# Side-chain preferences of a nanobody designed against ribosomal protein uL24

The target is the bacterial large ribosomal subunit protein uL24.

Target sequence: MATRIKKGDVVTVICGDDKGKTGKVLQVLSGNEKVLVEGLNIVKKHMRKTQGNPQGGISEKEAAIHLSNLKKS

Starting nanobody, numbered sequentially along the chain: QVQLQESGGGLVQAGGSLRLSCAASGFTRTIYRDGWYRQAPGKEREFVAWIGYLSSIFYADSVKGRFTISRDNAKNTVYLQMNSLKPEDTAVYYCARKLNPYENGNEYWGQGTQVTVSS

Structure prediction before any mutation:
């Protein structure tokens, strides 16, 4: 309801296998229903090719979490 | 001006241990995470471990239980303690610093340090 979760807030997962885990909101995504939270919902991603990493590769990084699964800590 | 410098690599026999260091200098902004990645010949660079803003820690499944990431904020240095090393851990190890979760211009890499694990 008052889902004023913002970048920088610490949130807690309220359901699922990660219930009780906390993390800092890294970004609120367009549409305002999903967020990236440090250390939560980790998936494999191909890294972008950059000057420091010209071949890319596989990393693990946060995927979006729907706000309904989170509460402010 | 900003720099990450890895050290501590070398040749070690299987079952042995090494401790890698990543010294950071010139950074004036807050960080979101520091991490270790590795690249073996003929393979893609792959994630090993990271340590985040609130000291949350995540490991790749292949190293969990054997490797430990840590950070010394006073020395601005991130460590990777590698125990029970296997020939499959042979790779160039890179540290990376990410200043925020966004792309472009917020990710920095070191030059890498070679780790070779012999039978």
């Amino acid at each position: 309801m008052a889902t004023r979760i913002k970048k920088g807030d610490v949130v807690t997962v309220i359901c699922g296998d990660d219930k009780g885990k906390t993390g800092k909101v890294l970004q609120v995504l367009s549409g305002n229903e999903k967020v990236l939270v440090e250390g939560l919902n980790i998936v494999k991603k191909h890294m972008r090719k950059t000057q420091g990493n010209p071949q890319g590769g596989i990393s693990e990084k946060e995927a979006a979490i729907h706000l309904s699964n989170l509460k402010k800590s | 001006q900003v720099q990450l410098q890895e050290s501590g690599g070398g040749l070690v026999q299987a079952g042995g241990s090494l401790r890698l260091s990543c010294a950071a200098s010139g950074f004036t902004r807050t960080i979101y995470r520091d991490g270790w990645y590795r690249q073996a010949p003929g393979k893609e660079r792959e994630f090993v471990a990271w340590i985040g803003y609130l000291s949350s820690i995540f490991y790749a499944d292949s190293v969990k239980g054997r490797f430990t990431i840590s950070r010394d904020n006073a020395k601005n240095t991130v460590y990777l303690q590698m125990n029970s090393l296997k020939p499959e851990d042979t790779a160039v190890y890179y540290c990376a610093r990410k200043l925020n979760p966004y792309e472009n211009g917020n990710e920095y890499w070191g030059q890498g340090t070679q780790v070779t694990v012999s039978s």

All structures and effects on binding described here are computed predictions, not laboratory measurements.

## 1. S56Y

Following S56Y, the nanobody is predicted to bind far less tightly than the starting design, which serves as the first baseline. S56, in the binder's CDR2, only grazes target E38, and the tyrosine mutant cannot be placed reliably on the target. A rigid aromatic ring may be hard to accommodate where the small serine sits. Serine is retained.

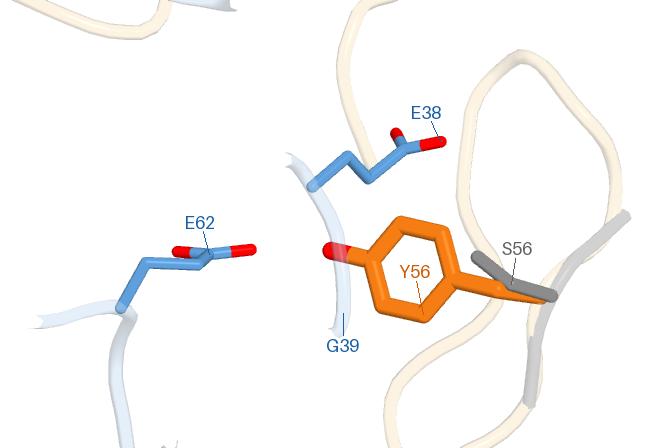
S56Y laid onto the baseline pose near target E38, G39 and E62, with the old side chain gray, the new one orange and target residues blue. Each close-up shows one of several predicted models, with close polar atoms joined by dashes; the text goes by what most predictions agree on, which may be fewer bonds.

## 2. R33P

The R33P mutant is expected to bind more weakly than the baseline. In CDR1, R33 forms a salt bridge with target E62, whereas the mutant has no dependable binding geometry. Proline has neither the charge nor the reach to pair with that glutamate, which probably accounts for the decline. Arginine stays.

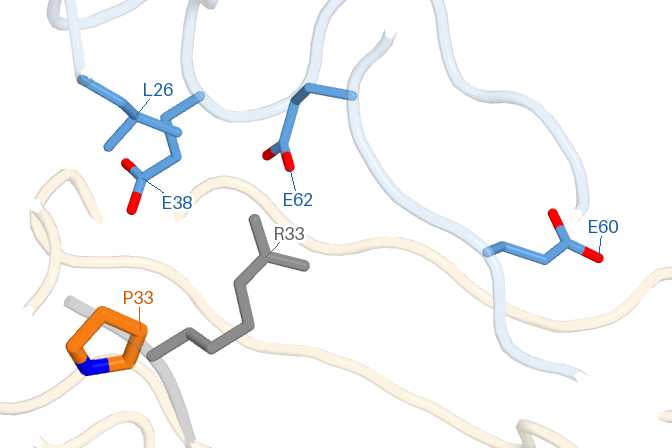
R33P superposed on the baseline pose, with target L26, E38, E60 and E62.

## 3. Y102P

As a variant of the baseline, Y102P is a much weaker binder in the prediction. The CDR3 tyrosine rests against target Q27, and with proline the arrangement of the complex becomes uncertain. Proline removes a broad packing surface and also restricts the backbone, so either effect could be responsible. The replacement is dropped.

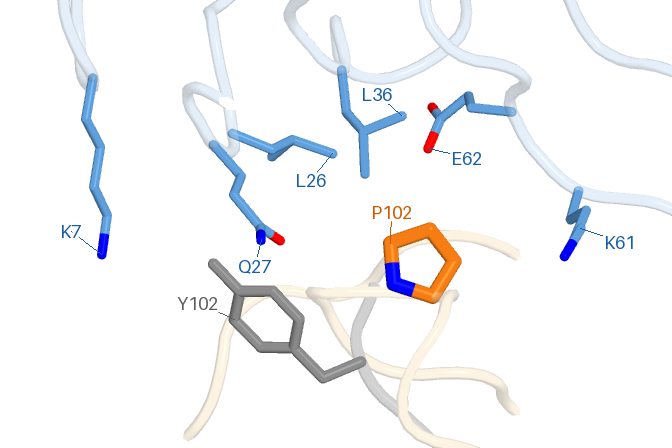
Y102P with nearby target residues, including L26, Q27 and L36.

## 4. F58Y

F58Y, when placed in the baseline, shifts predicted binding favorably. Binder F58, in CDR2, lies against target I42 and E60. Tyrosine preserves both contacts and adds a hydrogen bond to E60. The two residues differ by a single hydroxyl, so this bond is the likely source of the gain. The mutant becomes the baseline.

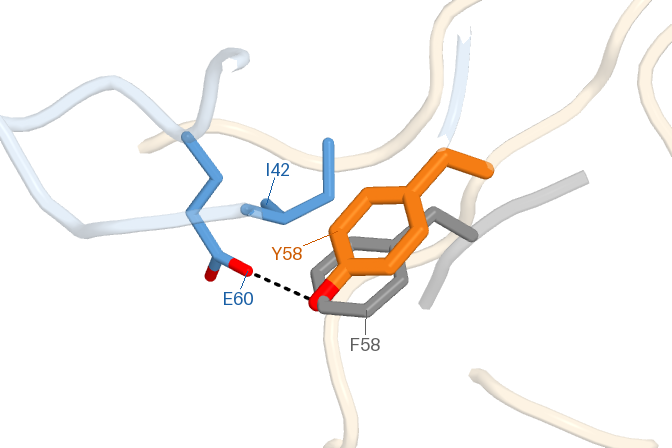
F58Y beside target I42 and E60.

## 5. R33N

For the nanobody in complex with uL24, R33N is computed to be a strongly affinity-reducing change. The salt bridge from CDR1 to target E62 relies on a long, positively charged side chain. Asparagine is short and neutral, and the mutant finds no convincing placement, suggesting that polarity alone is insufficient here. The baseline stands.

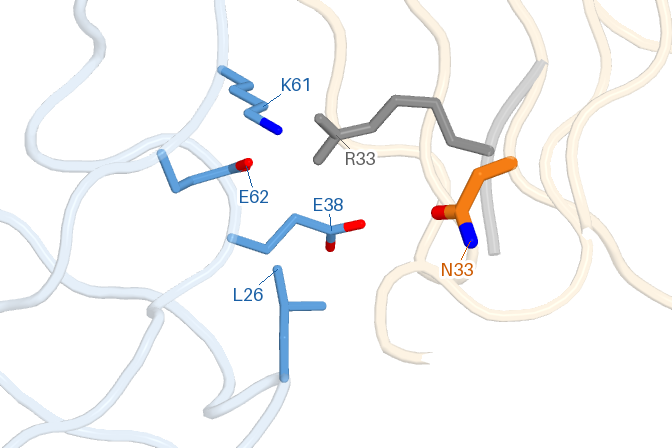
R33N laid onto the baseline pose, with target L26, E38, K61 and E62.

## 6. Y58D

The binder with Y58D falls far below the baseline in predicted binding. Y58 supplies packing against target I42 and E60 as well as the hydrogen bond to E60, while the aspartate mutant yields no trustworthy complex. The replacement removes the ring and would bring a negative charge near a glutamate, plausibly a double penalty. Tyrosine is kept.

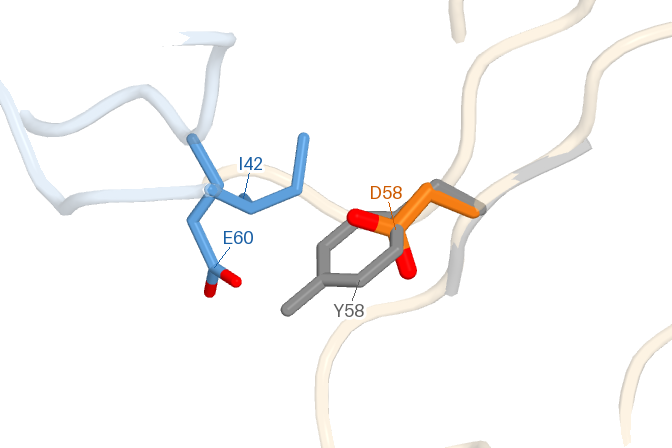
Y58D superposed on the baseline pose beside target I42 and E60.

## 7. R33Q

Following R33Q, the nanobody is expected to bind much less tightly than the baseline. Its position on the target is left unresolved. Glutamine reaches farther than asparagine but still cannot reproduce the salt bridge from R33 to target E62, which points to arginine's charge as an important property. The replacement is not carried forward.

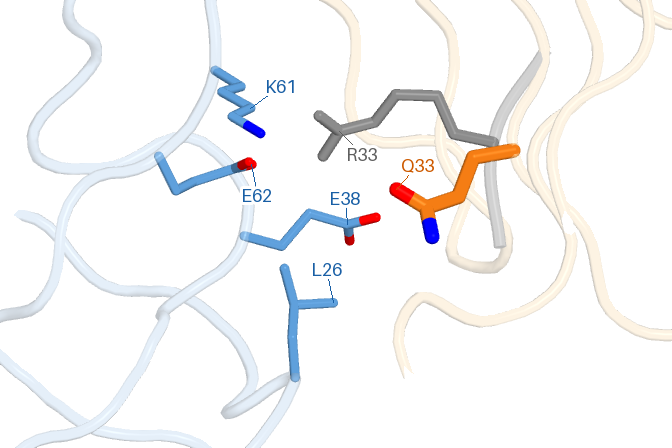
R33Q overlaid on the baseline pose, with target L26, E38, K61 and E62.

## 8. P101G

The P101G mutant is modelled as binding far more weakly than the baseline. In CDR3, P101 makes only glancing contact with target Q27, L36 and K61, and the glycine mutant has no well-defined interface. Such light contacts do not explain so large a loss, although proline may hold the loop in a shape that flexible glycine cannot maintain. Proline remains.

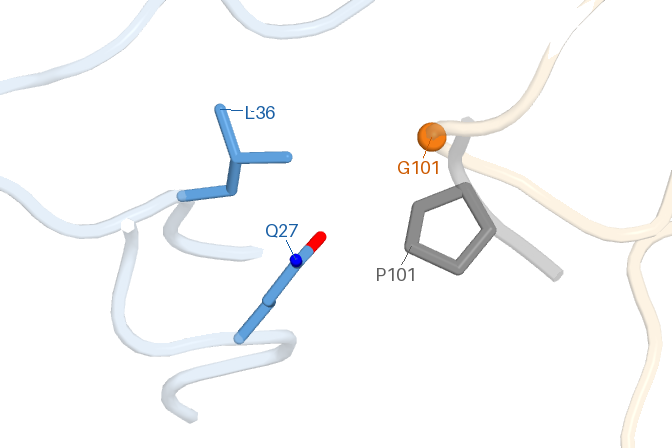
P101G laid onto the baseline pose near target Q27 and L36.

## 9. W50H

As a variant of the baseline, W50H is predicted to be a far weaker binder. W50, in CDR2, sits against target E38 and E62 and hydrogen-bonds to the backbone of E60. No reliable contacts can be assigned to the histidine. It can also donate a hydrogen bond, but its smaller ring probably cannot span the same surface. The baseline is unchanged.

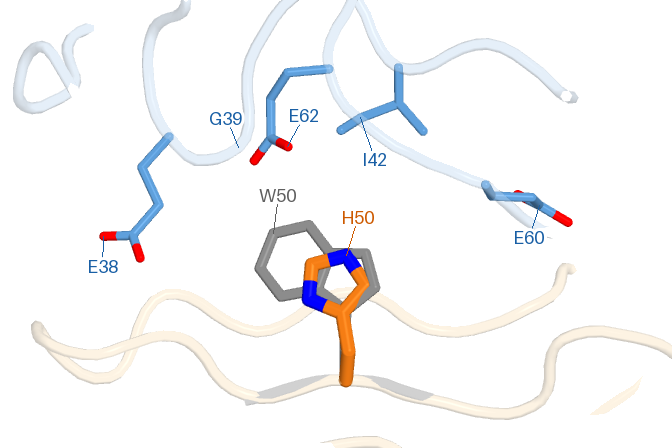
W50H superposed on the baseline pose among target E38, G39, I42, E60 and E62.

## 10. G52T

G52T, when placed in the baseline, shifts computed binding sharply for the worse. The binder's G52, in CDR2, just brushes target E38, and the threonine mutant does not settle into a credible complex. A branched side chain may crowd this spot or disfavor a backbone conformation open to glycine. The mutant is set aside.

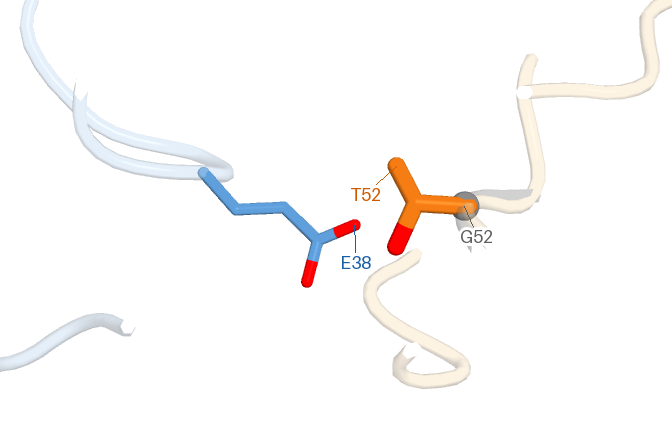
Binder G52T overlaid on the baseline pose next to target E38.

## 11. W50I

In the modelled complex, W50I greatly reduces affinity relative to the baseline. Tryptophan contacts target E38 and E62 and bonds to the E60 backbone, whereas the isoleucine mutant has no secure placement. Isoleucine lacks both a flat ring and a side-chain hydrogen-bond donor, so hydrophobic character alone appears inadequate. Tryptophan is retained.

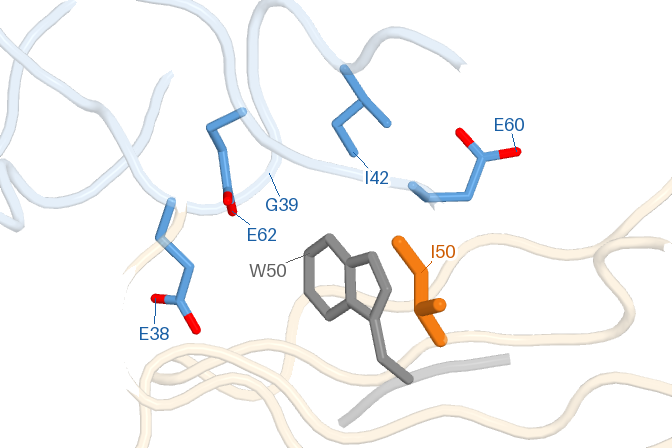
W50I among target E38, G39, I42, E60 and E62.

## 12. G52Y

The binder with G52Y is predicted to underperform the baseline by a wide margin. Glycine's faint contact with target E38 gives way to an uncertain binding mode. Since both threonine and tyrosine fare badly, this CDR2 position seems to require glycine's small size or backbone freedom. Glycine stays.

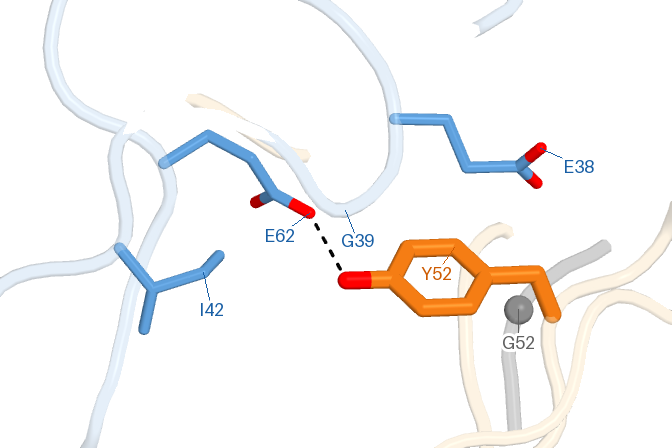
Binder G52Y with target E38, G39, I42 and E62.

## 13. S56R

Following S56R, the nanobody is expected to bind about as tightly as the baseline. In the current baseline, S56 lies against target E38. Arginine keeps that contact and adds a hydrogen bond to the E38 backbone, without evident benefit. Its flexible chain may adapt where the tyrosine ring could not, so size alone is unlikely to be the constraint. The baseline keeps serine.

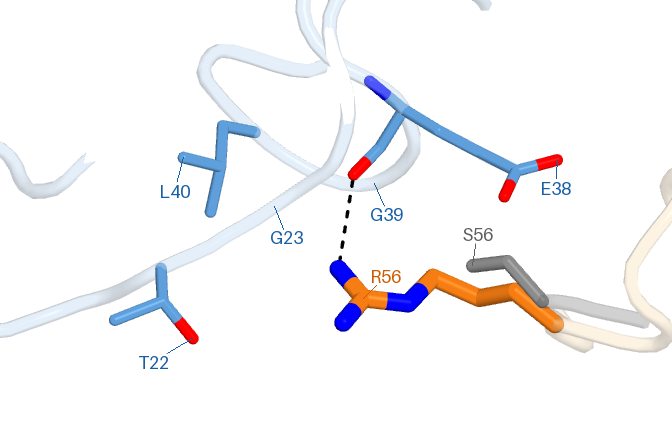
S56R near target T22, G23, E38, G39 and L40.

## 14. Y58V

The Y58V mutant is computed to bind more weakly than the baseline. Its interface is poorly determined, but valine is probably too short to match tyrosine's packing against target I42 and E60, and it has no hydroxyl to offer E60. The loss is milder than with aspartate, consistent with an extra cost for negative charge. Y58 remains.

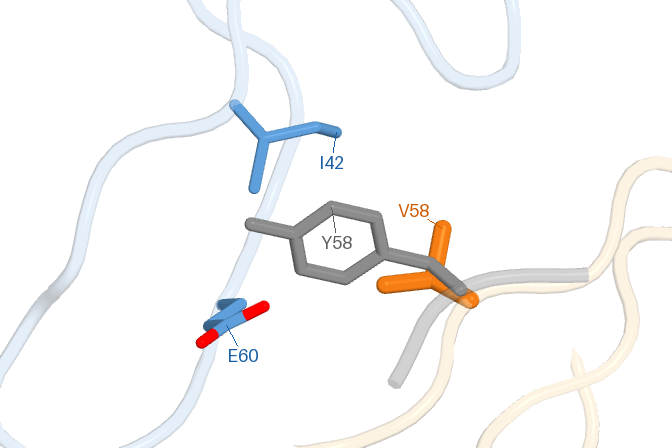
Y58V beside target I42 and E60.

## 15. L54A

As a variant of the baseline, L54A is a stronger binder in the prediction. Leucine at this CDR2 position contacts target K24. Alanine does too, and its backbone also hydrogen-bonds to target E38, a bond present in the starting design but absent from the baseline. The smaller side chain may let the loop sit more comfortably against E38. L54A joins F58Y in the new baseline.

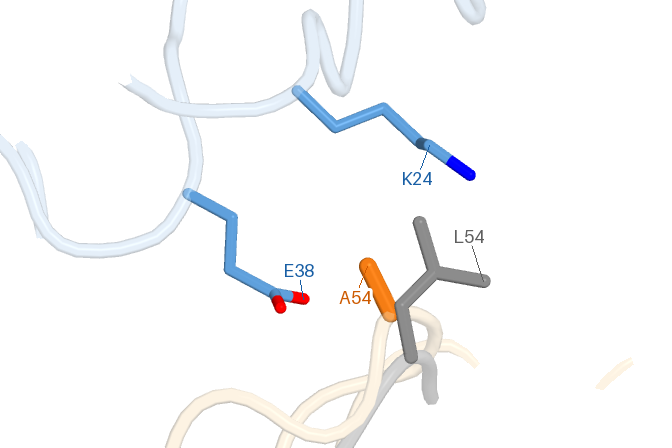
L54A with target K24 and E38.

## 16. Y32K

Y32K, when placed in the baseline, moves predicted binding in a favorable direction. In CDR1, Y32 hydrogen-bonds to target K7, while the lysine makes no persistent contact with the target. Elsewhere, binder R33 gains a salt bridge with target E38, and binder P101 loses its packing against target Q27. The benefit may therefore be indirect, arising from a repositioned R33 or from extra positive charge near an acidic patch. The replacement is carried forward.

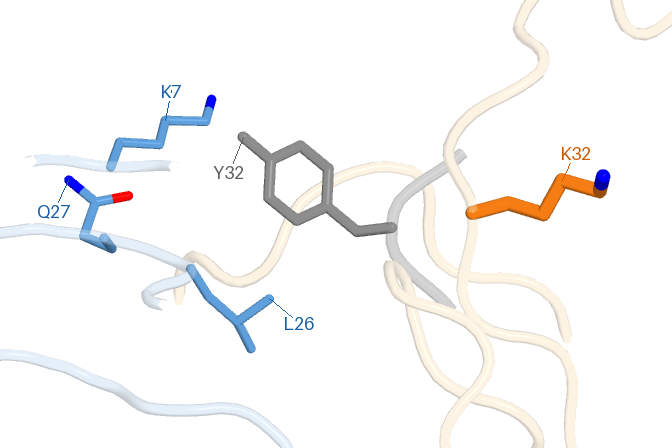
Y32K near target K7, L26 and Q27.

## The highest-ranked design

The best design in the series combines Y32K, L54A and F58Y. It is predicted to bind far better than the starting nanobody, although its interface is modelled with only moderate confidence.

Final sequence: QVQLQESGGGLVQAGGSLRLSCAASGFTRTIKRDGWYRQAPGKEREFVAWIGYASSIYYADSVKGRFTISRDNAKNTVYLQMNSLKPEDTAVYYCARKLNPYENGNEYWGQGTQVTVSS

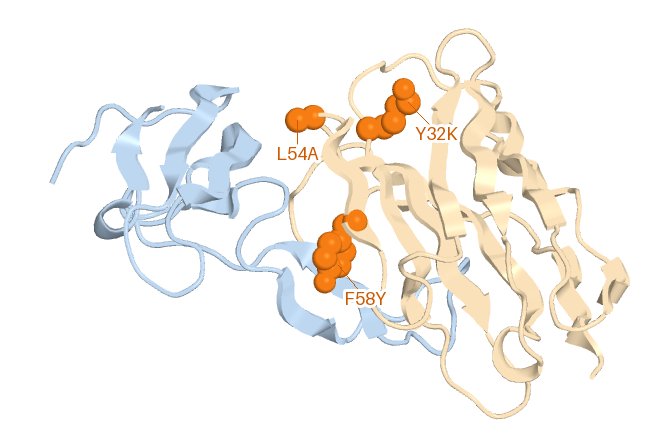
The whole final complex, with uL24 pale blue, the nanobody pale orange and the side chains of binder K32, A54 and Y58 as orange spheres.

## What uL24 wants from a binder

The predictions favor a binder that engages target glutamates E38, E60 and E62. Binder position 33 calls for a long, cationic arginine, which finally pairs with both E38 and E62. Position 50 prefers tryptophan, covering E38, I42 and E62 while bonding to the E60 backbone. Position 58 prefers an aromatic ring against I42, ideally with tyrosine's hydroxyl for E60.

Around these anchors, small CDR2 residues are favored: glycine at 52, alanine at 54 and serine at 56, where arginine is also tolerated. In the final model, the backbone of binder residues 53 to 56 hydrogen-bonds to target E38. Lysine is preferred to tyrosine at binder position 32, and CDR3 does best keeping P101 and Y102, against target L26 and Q27 respectively.

Framework residues Y37, E44, R45, F47 and W109 meet a further target surface that includes M47, N53 and G57 to E60, with backbone pairing to I58. None is varied here, so their preferences remain untested.

The predictions argue against a neutral residue at binder position 33, a smaller one at 50, added bulk at 52, tyrosine at 56, and a short or acidic side chain at 58. They also disfavor glycine at 101 and proline at 102. As binder G52 and P101 suggest, a residue with little direct contact is not necessarily free to change.